Mutating a minibinder against a PsbP C-terminal domain-containing protein

The surface covered by the binder combined a polar helix, a largely hydrophobic patch between helices, exposed strands and the loops beside them. It belonged to a PsbP C-terminal domain-containing protein from Anaerolineae, and the minibinder was 80 residues long.

Target: MLVLLAMASVGCNLSAGAATTADTLIEPLTPAAATIEPTTAPSSAAWPADWQLYVDDIAGIGFAFPQDWTLSPVSDETRRQGTGYTYTLASFDQATAPGRDGIPAGSTKLDISIGALNVMFGDDFTLEQAANYATTSDGVQDVLEQTAFALADGTPAIKIRLIGQFGDEFTSYILKIGDTGVSVGGLGEDMATVEQIVMSLHAA

Starting binder: MSEKTYPRVRLEKDEEGRLVLIFADSEDPDDPDEEVYVIRKAVITELDDDRVLVTAVPDPGYHGVIGILNVIAPKKNVTV

Backbone model:
Amino acid sequence: MLVLLAMASVGCNLSAGAATTADTLIEPLTPAAATIEPTTAPSSAAWPADWQLYVDDIAGIGFAFPQDWTLSPVSDETRRQGTGYTYTLASFDQATAPGRDGIPAGSTKLDISIGALNVMFGDDFTLEQAANYATTSDGVQDVLEQTAFALADGTPAIKIRLIGQFGDEFTSYILKIGDTGVSVGGLGEDMATVEQIVMSLHAA
Amino acid sequence: MSEKTYPRVRLEKDEEGRLVLIFADSEDPDDPDEEVYVIRKAVITELDDDRVLVTAVPDPGYHGVIGILNVIAPKKNVTV
Repeated sequence: MLVLLAMASVGCNLSAGAATTADTLIEPLTPAAATIEPTTAPSSAAWPADWQLYVDDIAGIGFAFPQDWTLSPVSDETRRQGTGYTYTLASFDQATAPGRDGIPAGSTKLDISIGALNVMFGDDFTLEQAANYATTSDGVQDVLEQTAFALADGTPAIKIRLIGQFGDEFTSYILKIGDTGVSVGGLGEDMATVEQIVMSLHAA
Repeated sequence: MSEKTYPRVRLEKDEEGRLVLIFADSEDPDDPDEEVYVIRKAVITELDDDRVLVTAVPDPGYHGVIGILNVIAPKKNVTV
């Protein structure tokens, strides 16, 4: 019945006379400092030099991922609604993988969700509030890890590992860039790469 | 490019009282090929005279992460 988070899930619409007014709640772009980019600087670079960089110019958030991974797009129409959305990165051709049956053997997938926490809690949420929400939901059977860490630029983040309703283990990451919540869920064989992608998140 | 429009979308409570988002590619209500998500919150946004965007936050205990689903549907085809 449950499905791993679908990438790009879907987009479309309704009216029904259900509540519609919350559609505009998001906004503030944090003034992005120009990325200081020491192209030749070594070392503590947040990601390998041969990775692809993607910048979401509406959210003001960038991230990097391996050359041979695929990124599901999110339309400008959806991004402009201000209600949050999800990118999916995968080590495989996403058009060929069944959405509900998991991922191909040996492969890896992650979802980068922008704004989910803001929809749930408004823009003033804390990482501790988000972690509490994630770890105390009815479906959570056990919390294996909750670890605070920081991105290379000092942005605080929380890693969570938990056992869900059906016994599956999930790894997720929660952070806040400016006022925008970012949450990442990863699945598959190469979780080290997932974590490197998380470490590449930045204000852009 | 427009995202896909889903002909059937509904928000309902299941027998255990959980909020559920259900959507499908087929207008046939007997087609069992449906996506089903236990969710914590949904926001409905009008896109134009005929379409809405349903934004939903899946329950992290069932789906492992705090995420967002976006489903576009014709207004007339959404059941709440």

All structures and binding changes here were computed by a model, with nothing measured in the lab. Each candidate was built on, and compared with, the best design so far, which we will call the parent sequence.

1. In terms of predicted binding, K4R, K41A and P74D were a large step backward. Binder positions 4 and 74 made no lasting contact either way. Lys41, however, had hydrogen-bonded to the backbone of the target's Val119 and leaned on Met120. Alanine kept neither contact, and the binder shifted.

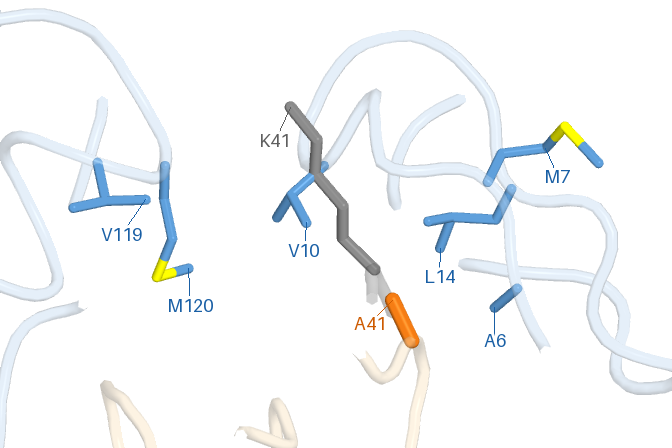
K41A near the target's Val119 and Met120, with the old side chain gray, the new one orange and target residues blue. Each close-up shows one of several predicted models, with close polar atoms joined by dashes; the text goes by what most predictions agree on, which may be fewer bonds.

2. In this model, L47H, G61V and P74N appeared to leave the binder worse at binding. The binder's Val61 kept its backbone bond to the target's Gln165 and reached Gly139 and Val140. But on strand 4, histidine lost leucine's contact with the target's Gln81, and the salt bridge from binder Arg51 to target Glu77 broke.

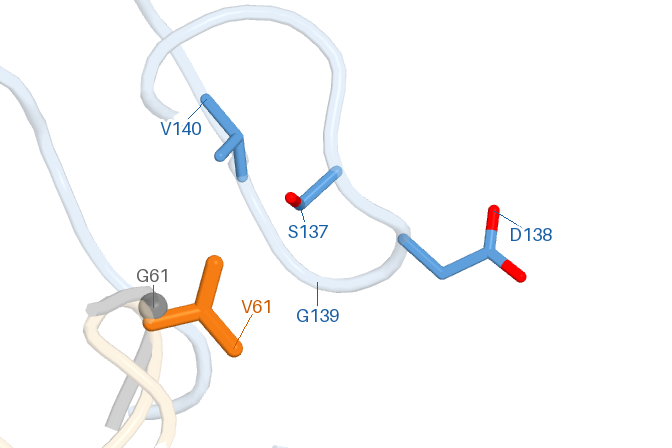
G61V with the target's Ser137, Asp138, Gly139 and Val140.

3. With T45I, V57F and H63Y, the predicted bond with the target was stronger, and this candidate became the parent sequence. The binder's Ile45 added target Thr83 to its Gln81 contact, while Phe57 on strand 5 added Ala116 to Val119 and Met120. Position 63 still only grazed the target. Wider nonpolar coverage plausibly helped, though no mutation was tested alone.

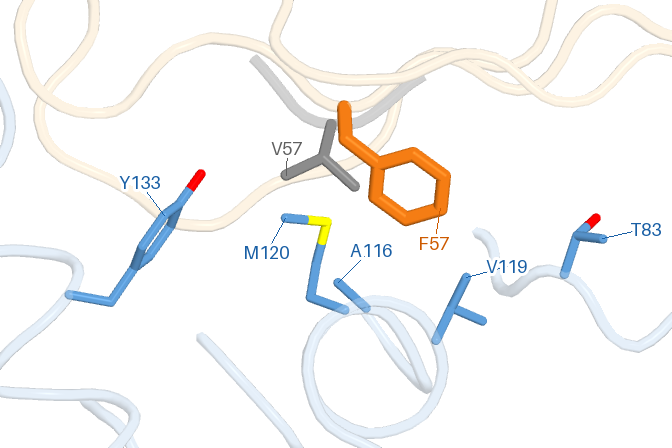
V57F with the target's Ala116, Val119 and Met120.

4. The binder was altered by Y6V, R40K and I66Y, and its predicted grip loosened greatly. Its loop residue Ile66 had nestled among the target's Leu117, Ala130, Tyr133 and Ala134. Tyrosine left that patch, perhaps being too large, and its backbone bonded to Ser113 instead of Ser183. Binder Lys40 traded a Ser137 hydrogen bond for contact with Tyr133, and Val6 made no lasting contact.

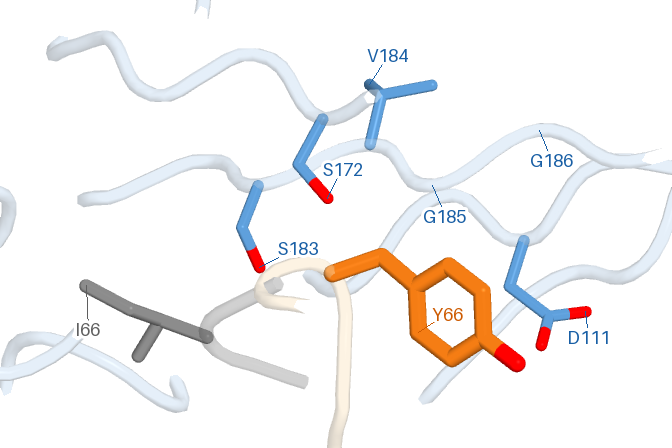
I66Y near the target's Asp111 and Ser183, with the old binder laid onto the new pose.

5. With E35I, Y37M and G64Y, expected affinity fell sharply. The binder's Ile35 gave up a salt bridge to the target's Arg100, and position 37 stayed off the interface. Binder Tyr64 gained hydrogen bonds to target Lys109 and Asp111, but replacing a flexible glycine may have strained the loop.

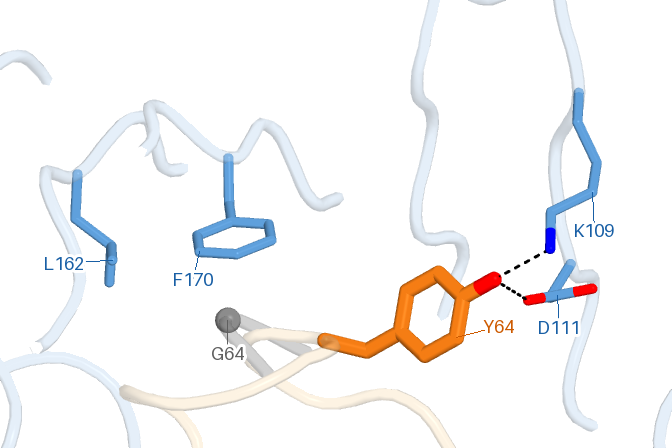
G64Y with the target's Lys109 and Asp111.

6. After E3L, G61P and V65A, predicted affinity was far lower, and the model could not place the binder reliably. In the parent sequence, Glu3 had hydrogen-bonded to the target's Ser75 and Thr78, Gly61 had paired with Gln165's backbone, and Val65 had rested on Ser172 and Gly185. Leucine's side chain cannot hydrogen-bond, proline lacks a backbone NH, and alanine covers less, so any could have contributed.

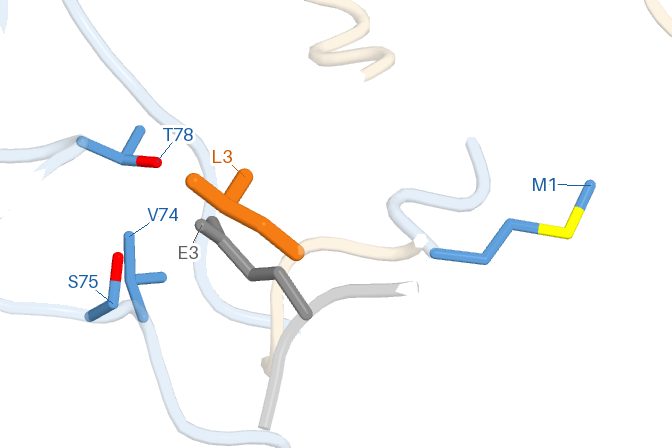
E3L near the target's Ser75 and Thr78, with the variant laid onto the earlier pose.

7. For predicted binding, P32V, P58L and I68V were an improvement, giving us a new parent sequence. On strand 6, the binder's Val68 kept isoleucine's contacts with the target's Gly84, Tyr85, Thr86 and Ala116. Positions 32 and 58 had no lasting partners, so the contacts did not explain the gain.

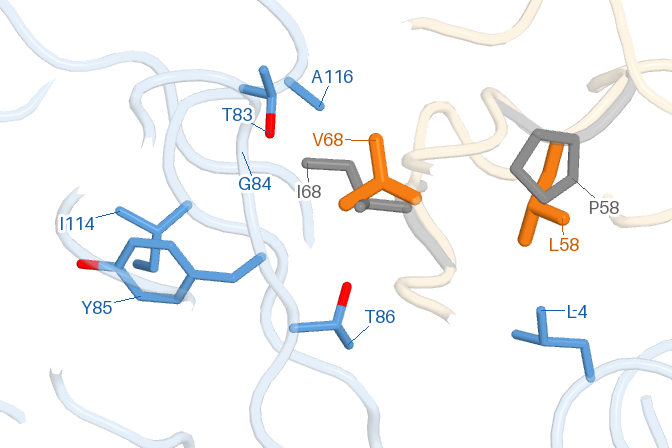
I68V and P58L with the target's Gly84, Tyr85, Thr86 and Ala116.

8. D33Y, Y63N and G67H appeared to make the modelled binding worse. The binder's Tyr33 lost a salt bridge to the target's Arg100, and Asn63 remained marginal. His67 pressed against target Thr86 and Asp111, possibly crowding the loop where glycine had fitted easily.

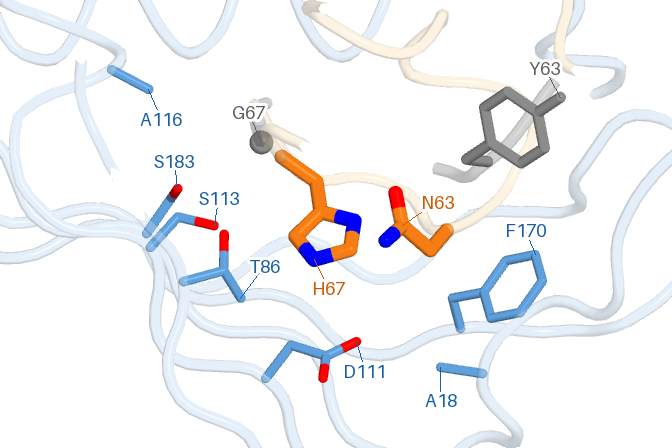
Y63N and G67H with the target's Thr86, Asp111 and Phe170.

9. In the E3M, L53I and F57R candidate, the predicted bond was weaker. The binder's Met3 touched the target's Pro73 and Ser75 but lost glutamate's hydrogen bonds, while Ile53 stayed on Gln81. Arg57 kept Met120 but lost Ala116 and Val119, suggesting that a charged side chain suited this patch poorly.

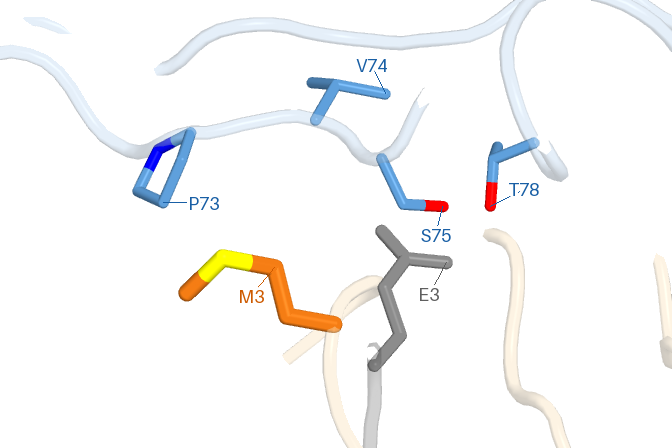
E3M with the target's Pro73, Ser75 and Thr78.

10. P7S, F23V and D59T tightened the predicted grip, and this candidate became the parent sequence. Binder positions 7 and 23 lay off the interface. Asp59 had only brushed the target's Ser137, whereas Thr59 settled against Asp138, and binder Gly61 gained backbone bonds to both. Removing a negative charge near Asp138 may have let the loops close together.

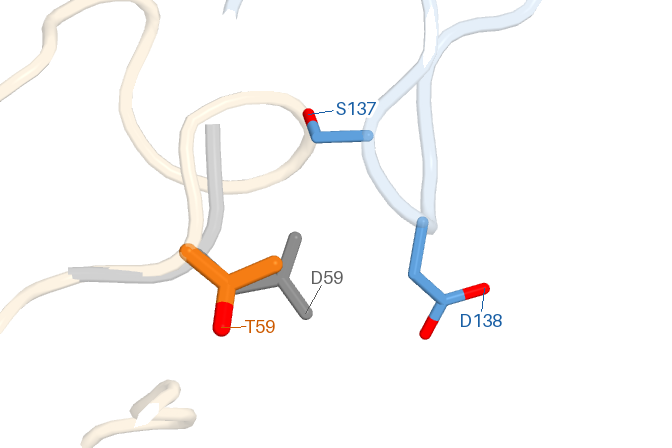
D59T with the target's Ser137 and Asp138.

11. With L47H, P60N and I66W, expected affinity dropped steeply. The binder's His47 again lost the target's Gln81, and Asn60 left proline's seat on Tyr133, Ala134 and Ser137. Trp66 reached target Met120 and Phe121 but lost Ala130, Ala134 and the backbone bond to Ser183. Like tyrosine, it may have been too bulky.

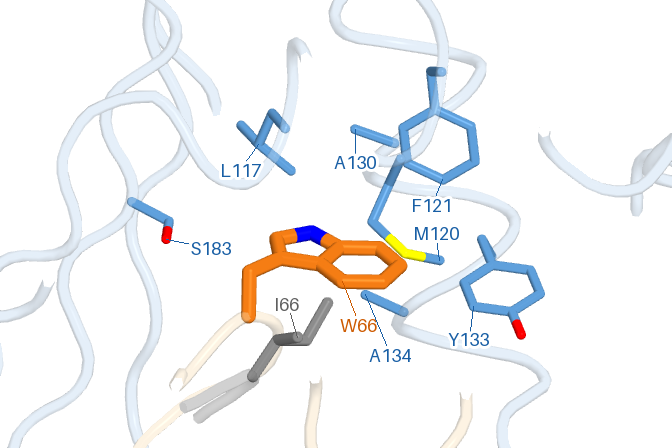
I66W with the target's Leu117, Met120, Phe121 and Tyr133.

12. After M1D, K41H and R51M, predicted affinity was about the same, so the parent sequence stayed. The binder's first residue swapped backbone bonds with target Thr88 and Asp111 for a hydrogen bond to Ser72. His41 dropped already faint contacts, and Met51 lost the salt bridge to target Glu77, which therefore seemed dispensable.

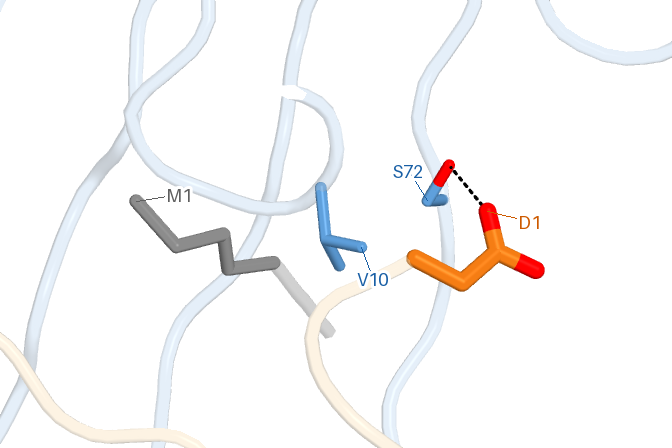
M1D near the target's Ser72, with the old binder laid onto the new pose.

13. In terms of predicted binding, E34R, E35P and L47Y were a step backward. The binder's Arg34 found no partner, and Pro35 left the target's Arg100. Tyr47 hydrogen-bonded to target Ser75 but lost Gln81, and binder Val43 and Ile45 came off Thr83, suggesting that strand 4 sat less well.

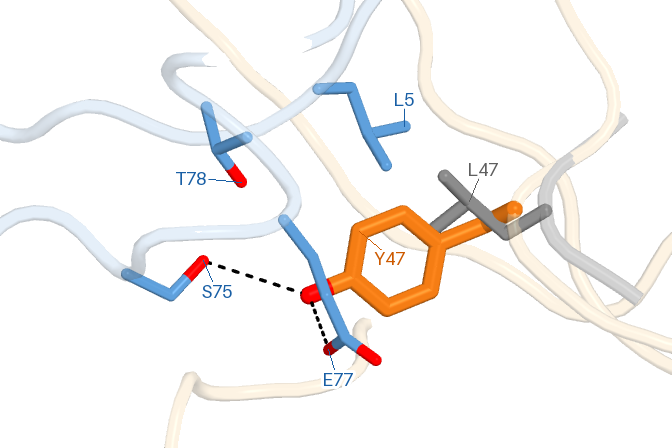
L47Y near the target's Ser75 and Glu77, with the old binder laid onto the new pose.

14. In this model, K41V, L53R and I66P appeared to worsen binding. The binder's Val41 touched target Ala6, Arg53 gained a salt bridge to Glu77 and hydrogen bonds to Thr78 and Gln81, and Pro66 kept most of isoleucine's contacts. Yet strand 4 lost packing on target Thr83 and Gln81, which may have outweighed the new polar bonds.

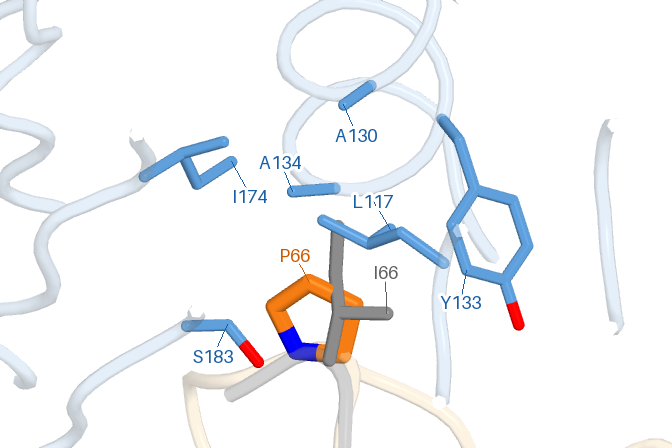
I66P with the target's Leu117, Tyr133, Ala134 and Ile174.

15. With L53N, F57V and P60L, the predicted bond was weaker. The binder's Asn53 traded packing on the target's Thr78 and Gln81 for a hydrogen bond to Thr78, and the smaller Val57 lost Ala116. Leu60 moved from the Tyr133 patch to Asp111, and binder Thr59 came off target Asp138.

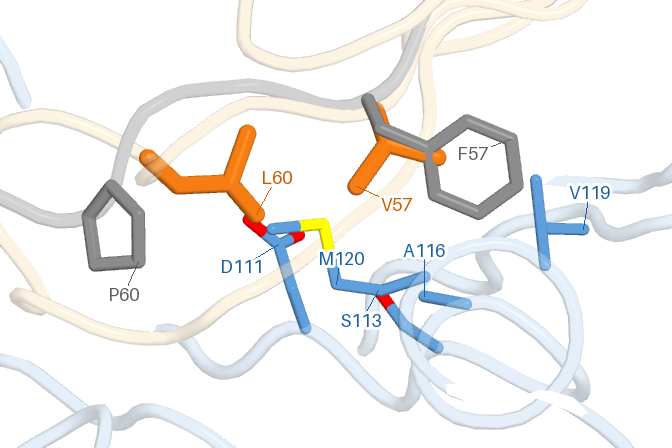
F57V and P60L near the target's Asp111, Ala116 and Met120, with the old binder laid onto the new pose.

16. L53M, P60V and I72V loosened the predicted grip. The binder's Met53 and Val60 kept their predecessors' partners, and Val72 lost only a glancing contact. But binder Thr59 and Gly61 let go of the target's Ser137 and Asp138, hinting that proline's rigidity had held this loop in shape.

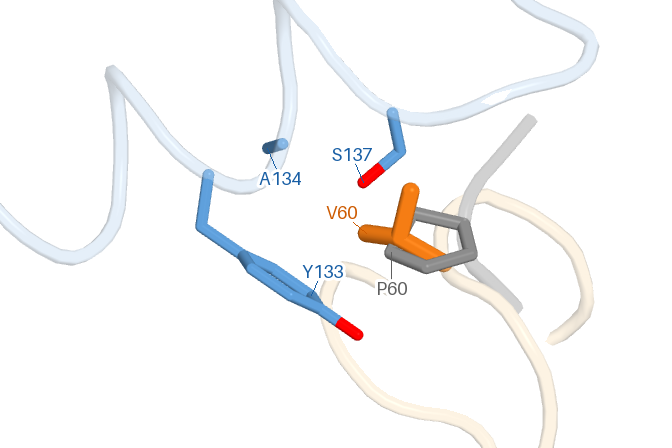
P60V with the target's Tyr133, Ala134 and Ser137.

17. With E34D, T55V and V65I, expected affinity stayed about level, and the parent sequence was kept. Binder position 34 remained free, and Val55 rested on the target's Thr83 without threonine's hydrogen bond. Ile65 added target Asp111 to Ser183, Val184 and Gly185, while binder Leu47 lost its contacts.

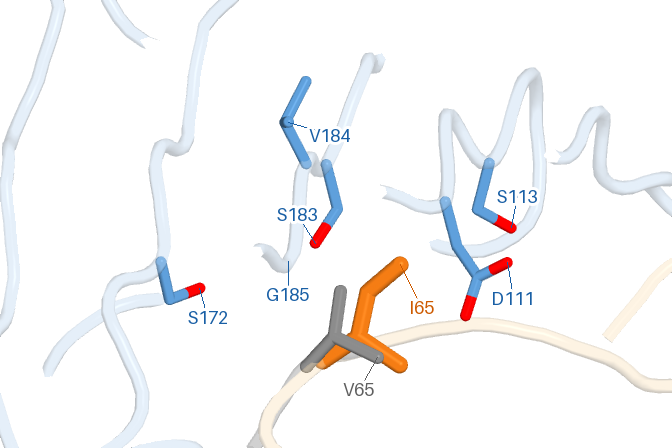
V65I with the target's Asp111, Ser183, Val184 and Gly185.

18. After S2G, D33N and R40M, predicted affinity was essentially unchanged. The binder's Gly2 lost a hydrogen bond to the target's Ser72, and Met40 lay on Tyr133 as arginine had. Asn33 lost the Arg100 salt bridge, so that loss alone probably did not explain candidate 8.

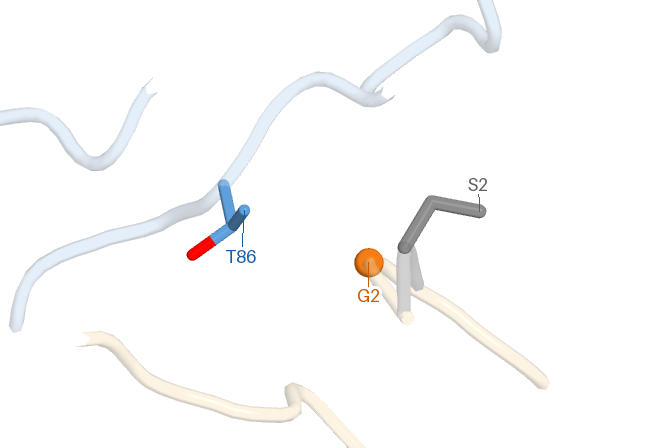
S2G near the target's Thr86, with the old binder laid onto the new pose.

The best design overall was candidate 10, which carried T45I, V57F, H63Y, P32V, P58L, I68V, P7S, F23V and D59T. It was predicted to bind far better than the starting binder, with a confidently modelled interface.

Final binder: MSEKTYSRVRLEKDEEGRLVLIVADSEDPDDVDEEVYVIRKAVIIELDDDRVLVTAFLTPGYYGVIGVLNVIAPKKNVTV

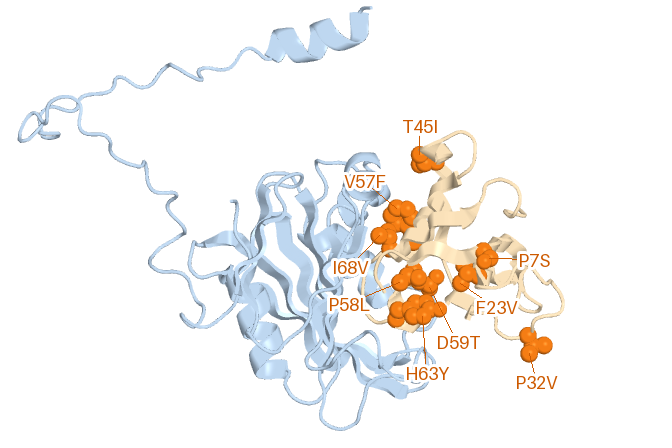
The final complex, with the target pale blue, the binder pale orange and side chains that differ from the start as orange spheres.

So what did this target want? Mutations came in groups, so each lesson is an inference. The predictions favored nonpolar packing: binder Phe57 on the target's Ala116, Val119 and Met120, Ile66 among Leu117, Tyr133 and Ala134, and Ile45, Leu47 and Leu53 along the helix bearing Gln81. They favored a binder loop with uncharged Thr59, rigid Pro60 and Gly61 against the target's Ser137, Asp138 and Gln165. Binder Glu3 supplied hydrogen bonds to target Ser75 and Thr78, and valine or isoleucine served at positions 65 and 68.

The predictions disfavored large rings at binder position 66, polar rings at 47, arginine or a small side chain at 57, replacing Pro60, and filling in the glycines at 61, 64 and 67. The salt bridges from binder Asp33 and Arg51 seemed optional, and new polar contacts did not rescue candidates that disturbed the packing or the loop.